Our target is a bacterial HIT domain-containing protein: MPADFLRPDPPAAGCELCHESGGTLVWQDDAWRVIRIADANFPGFYRVVSRQHVAEFSDLDDAARARAMTLVAVVERALRETLAPTKVNLAALGNMVPHLHWHVIARFDWDSHFPQPIWGARQREVQPPAAERLAQRLTGLDERVATALSRAS

We start from this 69-residue minibinder: MSRAERLFRETLRLFLRNAEANPGEDTVLVSIARRDEDGRLTVTFRRRRNPETGEFEISATVEYEPRRR

This is the structural model for those sequences.
Amino acid sequence: MPADFLRPDPPAAGCELCHESGGTLVWQDDAWRVIRIADANFPGFYRVVSRQHVAEFSDLDDAARARAMTLVAVVERALRETLAPTKVNLAALGNMVPHLHWHVIARFDWDSHFPQPIWGARQREVQPPAAERLAQRLTGLDERVATALSRAS
Amino acid sequence: MSRAERLFRETLRLFLRNAEANPGEDTVLVSIARRDEDGRLTVTFRRRRNPETGEFEISATVEYEPRRR
Repeated sequence: MPADFLRPDPPAAGCELCHESGGTLVWQDDAWRVIRIADANFPGFYRVVSRQHVAEFSDLDDAARARAMTLVAVVERALRETLAPTKVNLAALGNMVPHLHWHVIARFDWDSHFPQPIWGARQREVQPPAAERLAQRLTGLDERVATALSRAS
Repeated sequence: MSRAERLFRETLRLFLRNAEANPGEDTVLVSIARRDEDGRLTVTFRRRRNPETGEFEISATVEYEPRRR
């Protein structure tokens, strides 16, 4: 009998990402959801979220892991082409929301926290906020991300 | 109900929820793709604020890309 050792858990009653989008929904398919997180300090901030409740990255099978990284890379490329950031940060943490999600965050060497992660210590005040400074570049970013994800699907 | 009709209704429902949650956003977009044995179906709803009039405009697209044989 074949075994599926890496099955996702059923929806968890208290899990925010099982029952809500978790942000502004930009794109989804049968297995994945891509959302934008509103943050004035980090305006190019997306998450690639498993639609099923999956606790850890290694709970996915090989094909699902490869697919997740393809989507992460697509989002990263869209950020690079649109915002020309100093770096893009990629992270899957899950301490607060233990449902698999990959952060994809455009970072600038002038942003409020650089070189610290966005969850670390503020390094400087930024005025106007990054979202205002980048406002014209941010126009249409969600659509570019969604279009790129659909083409990679 | 056809697969396309189901996806259209699902995408619309999620779009309306997303738009309600973000009333001040100039652009709200939801795009959902479904792949089956015959190809990929993608439905996209978008709401954009027209910069000339200040009014919101809503559009939808449905795309089908057949599997290459």

The site centres on a target strand running from Thr24 to Gln28, with Leu25, Val26 and Trp27 offering hydrophobic surface. A loop carrying Asp29 and Asp30 follows it, and alongside lies a helix presenting Asp142, Glu143, Ala146 and Ser150. The binder pairs its first strand with that target strand, backbone to backbone. Its helix rests on target Leu25, and arginines on its second strand reach the target helix and the chain end at Ser153.

All the structures and binding outcomes here are computed, and none has been measured. Each trial mutates the best design so far, which we'll call the incumbent.

We begin with Ala33Tyr. Binder Ala33, just past the first strand, packs against target Trp27 and pairs its backbone with Gln28. Binding-wise, the variant is predicted to be impaired. It has no reliable pose, so there are no new contacts to inspect, but a large ring probably lacks room where the backbones run so close.

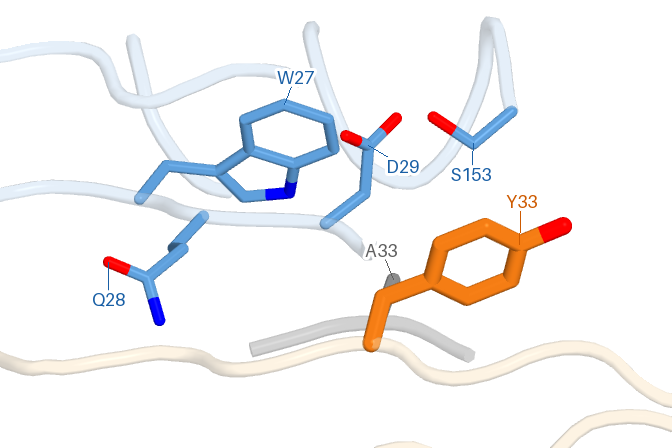
Ala33Tyr beside target Trp27, Gln28 and Asp29, with the old side chain gray, the new one orange and target residues blue. Dashes in these pictures mark polar contacts in a single prediction; only those that persist from model to model count as bonds in the text.

Next comes Ser31Arg, in the binder's first strand, where the serine makes backbone hydrogen bonds with target Val26 and Gln28. The variant's predicted grip on the target loosens. No convincing complex emerges. Arginine has the same backbone groups to offer, so the likely trouble is its long side chain crowding the paired strands.

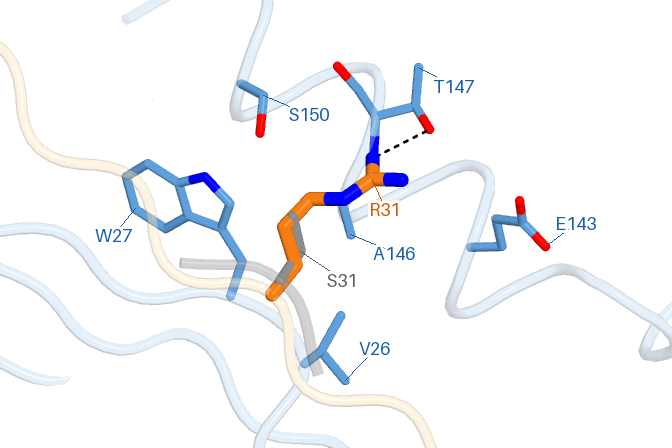
Ser31Arg near target Val26, Trp27, Glu143 and Ala146.

Let's talk about Glu25Ile with Arg35Pro, both in binder loops. Glu25 only grazes target Arg36, while Arg35 hydrogen-bonds to the backbone of target Ser153. The pair hurts predicted binding, and the pose becomes uncertain. Proline cannot donate that bond and restricts the loop, but we can't separate this from the loss of the glutamate.

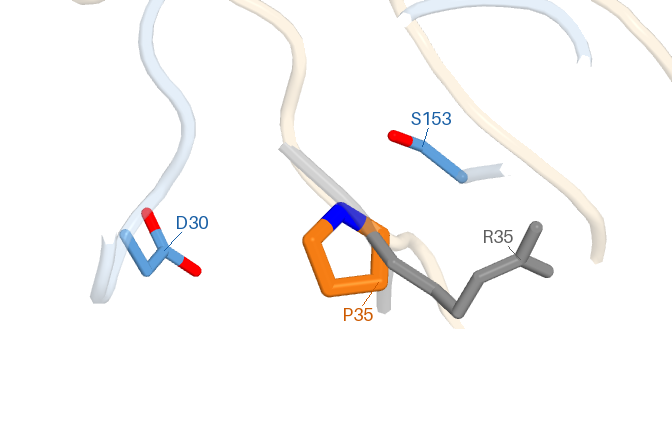
Arg35Pro laid onto the earlier design's pose, with target Asp30 and Ser153.

Now we combine Asn18Arg and Ala33Ser. Asn18, on the binder's helix, hydrogen-bonds to the backbone of target Leu25, and Ala33 sits against target Trp27. Binding-wise, this variant is expected to be impaired, and it finds no dependable placement. Arginine may be too long for asparagine's bond, or serine too polar for alanine's spot.

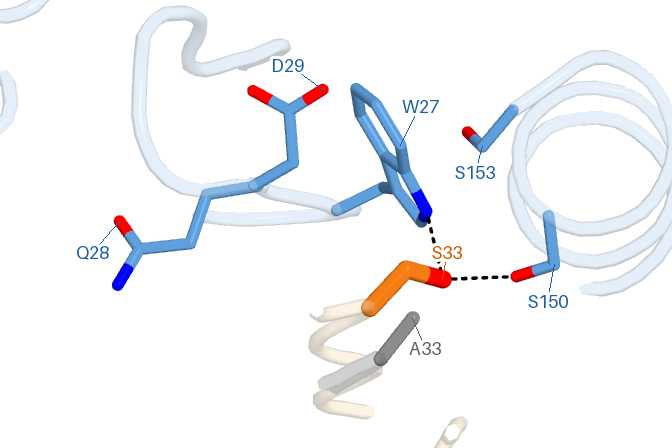
Ala33Ser with target Trp27, Gln28, Asp29 and Ser150.

The next trial is Leu14Phe, at a binder helix position that packs on target Leu25. The modelled grip tightens a great deal. Phenylalanine keeps that contact, and others appear: binder Ile32 reaches target Leu25, Ala33 packs on target Asp29, and Arg35 gains a backbone hydrogen bond with target Asp30. The larger ring may seat the binder better in this pose. This variant becomes the incumbent.

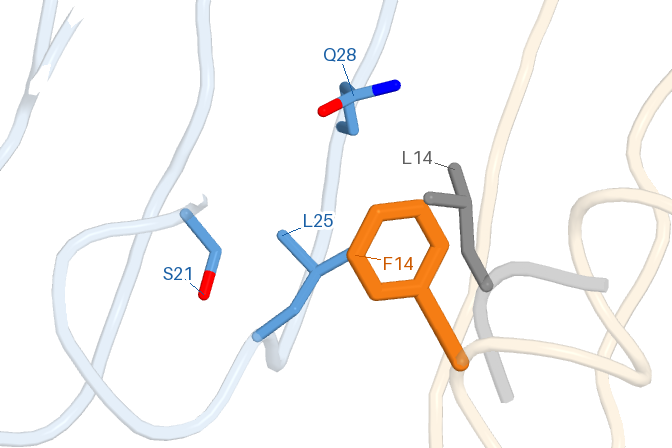
Leu14Phe with target Ser21, Leu25 and Gln28.

Let's talk about Val30His with Ser31Lys. In the binder's first strand, Val30 rests on target Leu25, and Ser31 pairs with target Val26 and Gln28. Together they hurt predicted binding badly, leaving no trustworthy pose. Lysine may crowd position 31 as arginine seemed to, though a polar histidine against leucine could also be responsible.

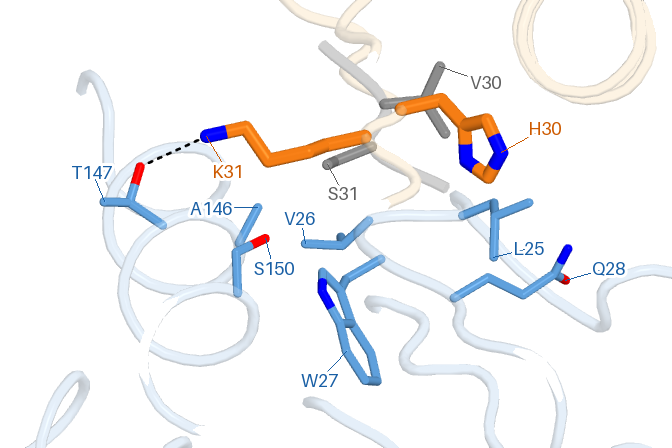
Val30His and Ser31Lys with target Leu25, Val26, Trp27 and Gln28.

We turn to Glu10Gln on the binder's helix. In the incumbent, Glu10 only brushes target Gln28 and Arg51. Binding-wise, the variant is predicted to be essentially unchanged. Glutamine still brushes Gln28, so the charge seems to contribute little in this arrangement. We keep the glutamate.

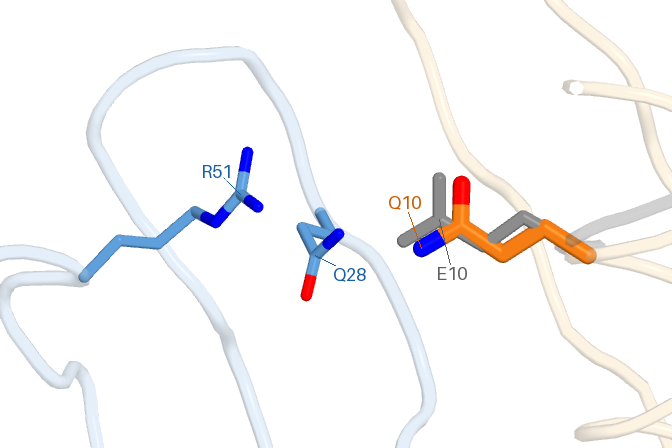
Glu10Gln with target Gln28 and Arg51.

Now take Arg40Asn with Arg46Leu, on the binder's second strand. Arg40 packs on target Ser153 and hydrogen-bonds to its backbone, while Arg46 packs on target Glu143 and forms a salt bridge with it. The computed grip neither tightens nor loosens appreciably. Asn40 makes no lasting contact, and Leu46 keeps only the packing. Perhaps these polar bonds are worth little because water competes for them. The incumbent stays.

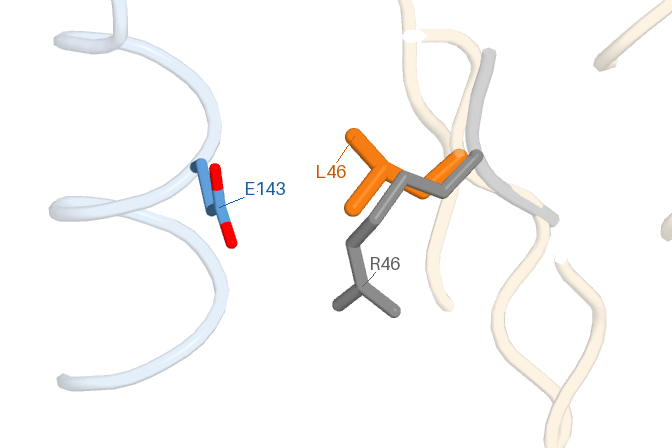
Arg46Leu beside target Glu143.

Let's talk about Arg17Lys with Leu29Lys. Arg17, on the binder's helix, hardly reaches target Glu20, while Leu29, on its first strand, packs against target Asp142 and Glu143. The pair greatly hurts predicted binding, and no clear pose remains. Leu29 had more contact to lose, making it the likelier cause, though this trial alone can't tell us.

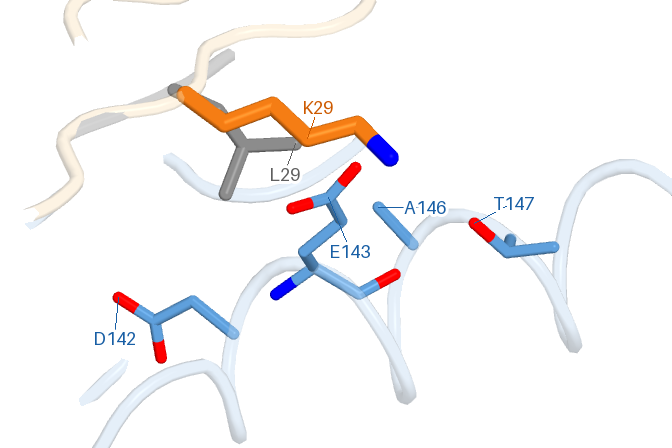
Leu29Lys laid onto the earlier design's pose, with target Asp142, Glu143 and Ala146.

Next we pair Phe14Leu with Ala33Asp. Binder Phe14 rests on target Leu25, while Ala33 pairs with target Gln28 and packs on Asp29. Binding-wise, the variant is predicted to be severely impaired. Leu14 still touches Leu25, and Asp33 keeps the backbone pairing while packing on target Trp27 and Ser150. Binder Glu25 gains a salt bridge to target Arg36, but Ile32's packing on Leu25 and the hydrogen bonds from Arg35 and Arg40 disappear. Undoing the earlier gain may be enough to explain this, and an acid near target Asp29 could add repulsion.

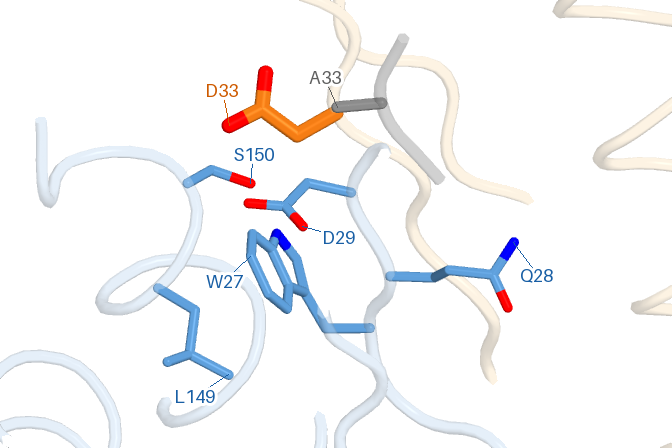
Ala33Asp with target Trp27, Gln28, Asp29 and Ser150.

Here is Leu29Lys alone, again replacing the binder leucine that lies against target Asp142 and Glu143. The predicted grip loosens sharply, with no credible pose. So this mutation is damaging without any help from Arg17Lys. Despite the acidic neighbours, the position seems to need leucine's compact, nonpolar shape more than an opposite charge.

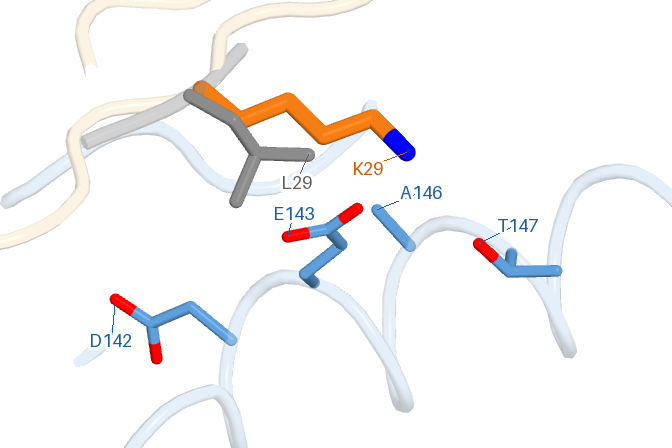
Leu29Lys with target Asp142, Glu143, Ala146 and Thr147.

Let's talk about Asn18Ile with Arg46Asn. Binder Asn18 packs on target Thr24 and bonds to the Leu25 backbone, while Arg46 bridges to target Glu143. The combination hurts predicted binding severely, and the binder's placement is unresolved. Isoleucine's side chain cannot hydrogen-bond, and an earlier variant tolerated losing Arg46, so suspicion leans toward position 18. Still, asparagine at 46 is untested on its own.

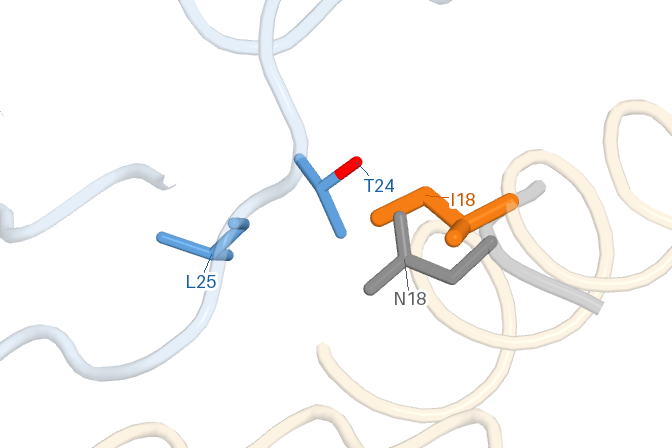
Asn18Ile with target Thr24 and Leu25.

Now we have Asn18His with Ala33Tyr. Binder Asn18 contacts target Thr24 and Leu25, and Ala33 contacts target Gln28 and Asp29. Binding-wise, this variant is expected to be heavily impaired. Again there is no reliable pose. Tyrosine was already unfavourable in the starting design, so we learn little about the histidine itself.

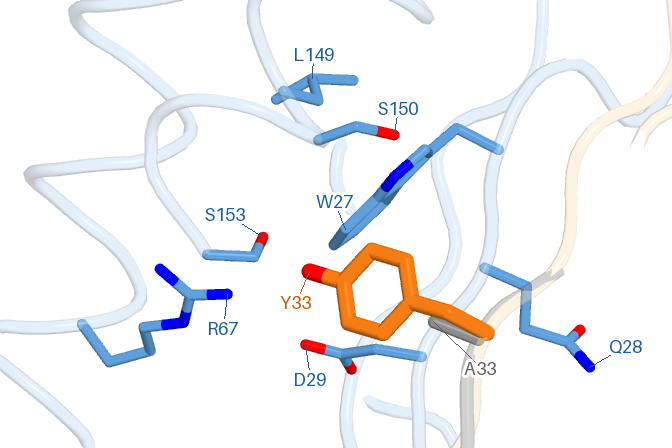
Ala33Tyr laid onto the earlier design's pose, with target Trp27, Gln28, Asp29 and Ser150.

Next is Leu29Trp, at the binder strand position facing target Asp142 and Glu143. The modelled grip loosens a great deal. Tryptophan does find a place, against target Glu143 and Ala146, but gives up Asp142. The contacts alone don't explain so large a drop. Taken with the lysine result, it suggests that fit matters here as well as hydrophobicity.

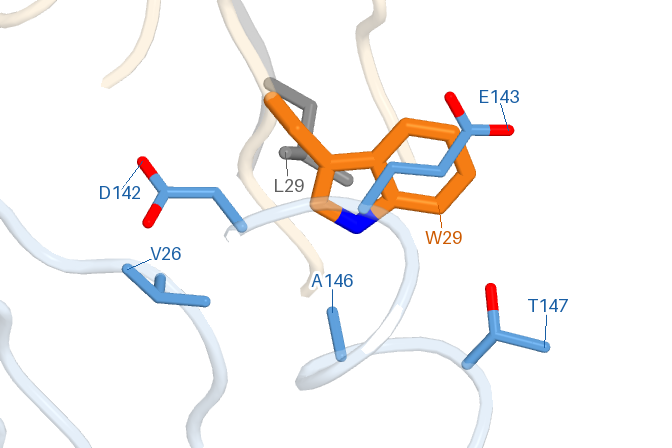
Leu29Trp with target Val26, Asp142, Glu143 and Ala146.

Let's talk about Asn18Phe, a single change to the binder residue that touches target Thr24 and bonds to the Leu25 backbone. It hurts predicted binding greatly, and no stable placement is found. This time position 18 is isolated. A small amide reaching the target's backbone would explain why arginine, isoleucine, histidine and phenylalanine all appear in weaker-ranked variants.

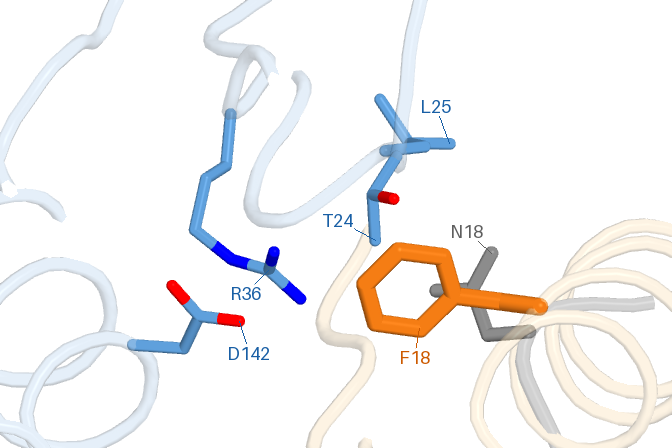
Asn18Phe laid onto the earlier design's pose, with target Thr24, Leu25 and Arg36.

We move to Arg17Glu with Ile32Asn. Binder Arg17 makes only glancing contact with target Glu20, and Ile32, in the first strand, packs on target Leu25 and Gln28. Binding-wise, the variant is predicted to be improved, and it becomes the incumbent.

The pose shifts. Glu17 has no persistent target contact, but Asn32 hydrogen-bonds to target Trp27 and Ser150 and pairs its backbone with Gln28. The strand slips by one residue, with binder Val30 taking over Ser31's backbone pairing and giving up its packing on target Leu25. Binder Leu29 leaves target Glu143 for Leu25, Val26 and Trp27. On the binder's helix, Glu10 bonds to target Gln28 and Arg51, and Phe14 adds target Ser21. Asparagine's new bonds plausibly favour this alignment, though neither mutation is tested alone.

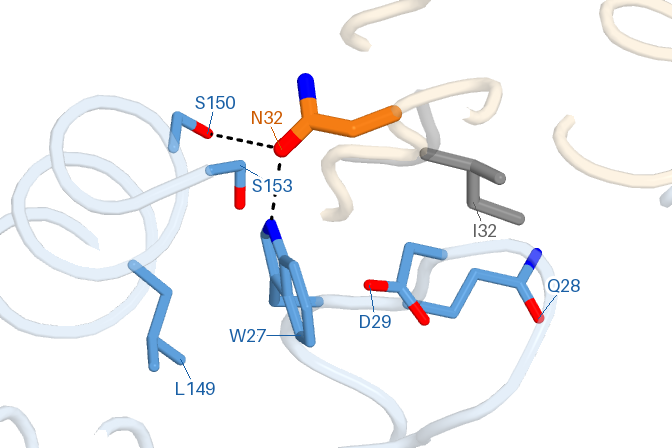
Ile32Asn, with the old binder laid onto the new pose, near target Trp27, Gln28 and Ser150.

Then comes Asp38Glu, at a binder loop position with no regular target contact. The predicted grip is neither noticeably tighter nor looser. Glutamate also stays clear of the target, so a slightly longer acid presumably has nothing to gain. The incumbent keeps its aspartate.

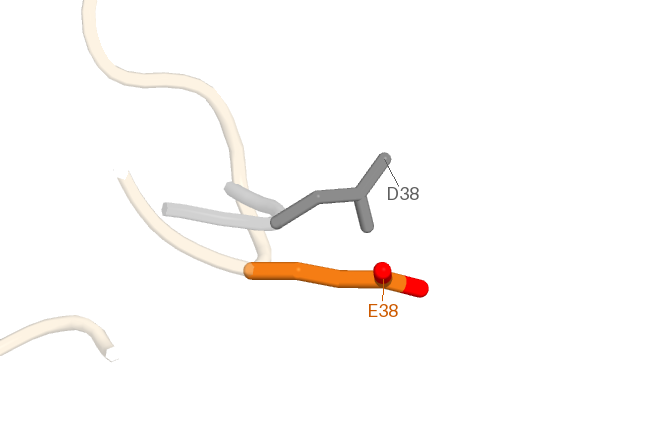
Asp38Glu, with no target residue close enough to be drawn.

Let's talk about Phe14Leu in the shifted pose, where the binder's ring packs on target Ser21, Leu25 and Arg33. It leaves predicted binding about the same. Leucine retains only Leu25, binder Glu10 loses its bond to target Gln28, and Asn32 gains packing on target Ser153. The ring that mattered so much earlier seems dispensable now, perhaps because the realigned strand does more of the holding. Phe14 stays.

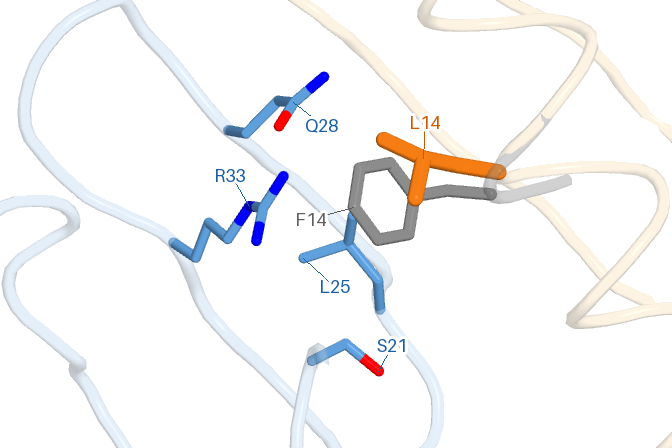
Phe14Leu with target Ser21, Leu25, Gln28 and Arg33.

The best design overall carries Leu14Phe, Arg17Glu and Ile32Asn. It has a confidently modelled interface and is predicted to bind far better than the starting design.

Here is its sequence: MSRAERLFRETLRFFLENAEANPGEDTVLVSNARRDEDGRLTVTFRRRRNPETGEFEISATVEYEPRRR

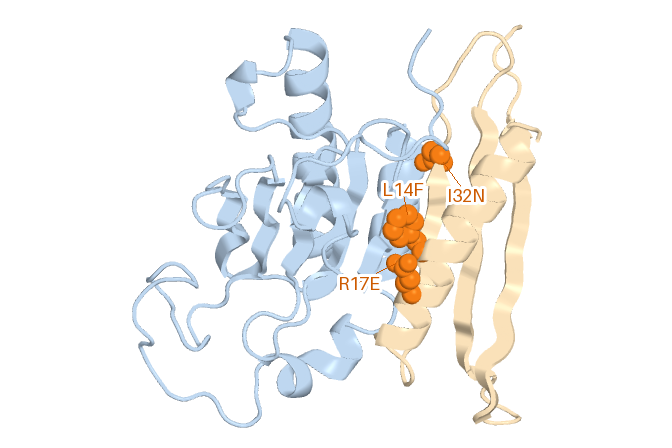
The final complex, with the target pale blue, the binder pale orange and the side chains that differ from the start as orange spheres.

So what does this target want? The predictions favour a binder strand paired with target Val26 and Gln28, finally through Val30 and Asn32, with that asparagine also bonding to target Trp27 and Ser150. They favour nonpolar cover for target Leu25, supplied by binder Leu29 and position 14, where phenylalanine is much preferred in the original pose and leucine serves about as well after the shift. They also favour the small amide of binder Asn18 against the target's Leu25 backbone.

Around this core, binder Glu10 and Glu25 meet target Arg51 and Arg36, Arg34 meets target Asp30, and Arg46 and Arg48 meet target Glu143. These charges are complementary, but none is shown to be essential, and the variants lacking Glu10 or both Arg40 and Arg46 held up in the earlier pose.

The predictions argue against an aromatic ring at binder position 18, lysine or tryptophan at 29, long basic side chains at 31 and tyrosine at 33. Those warnings all come from before the strand slipped, so check where each side chain points before carrying them into a new pose.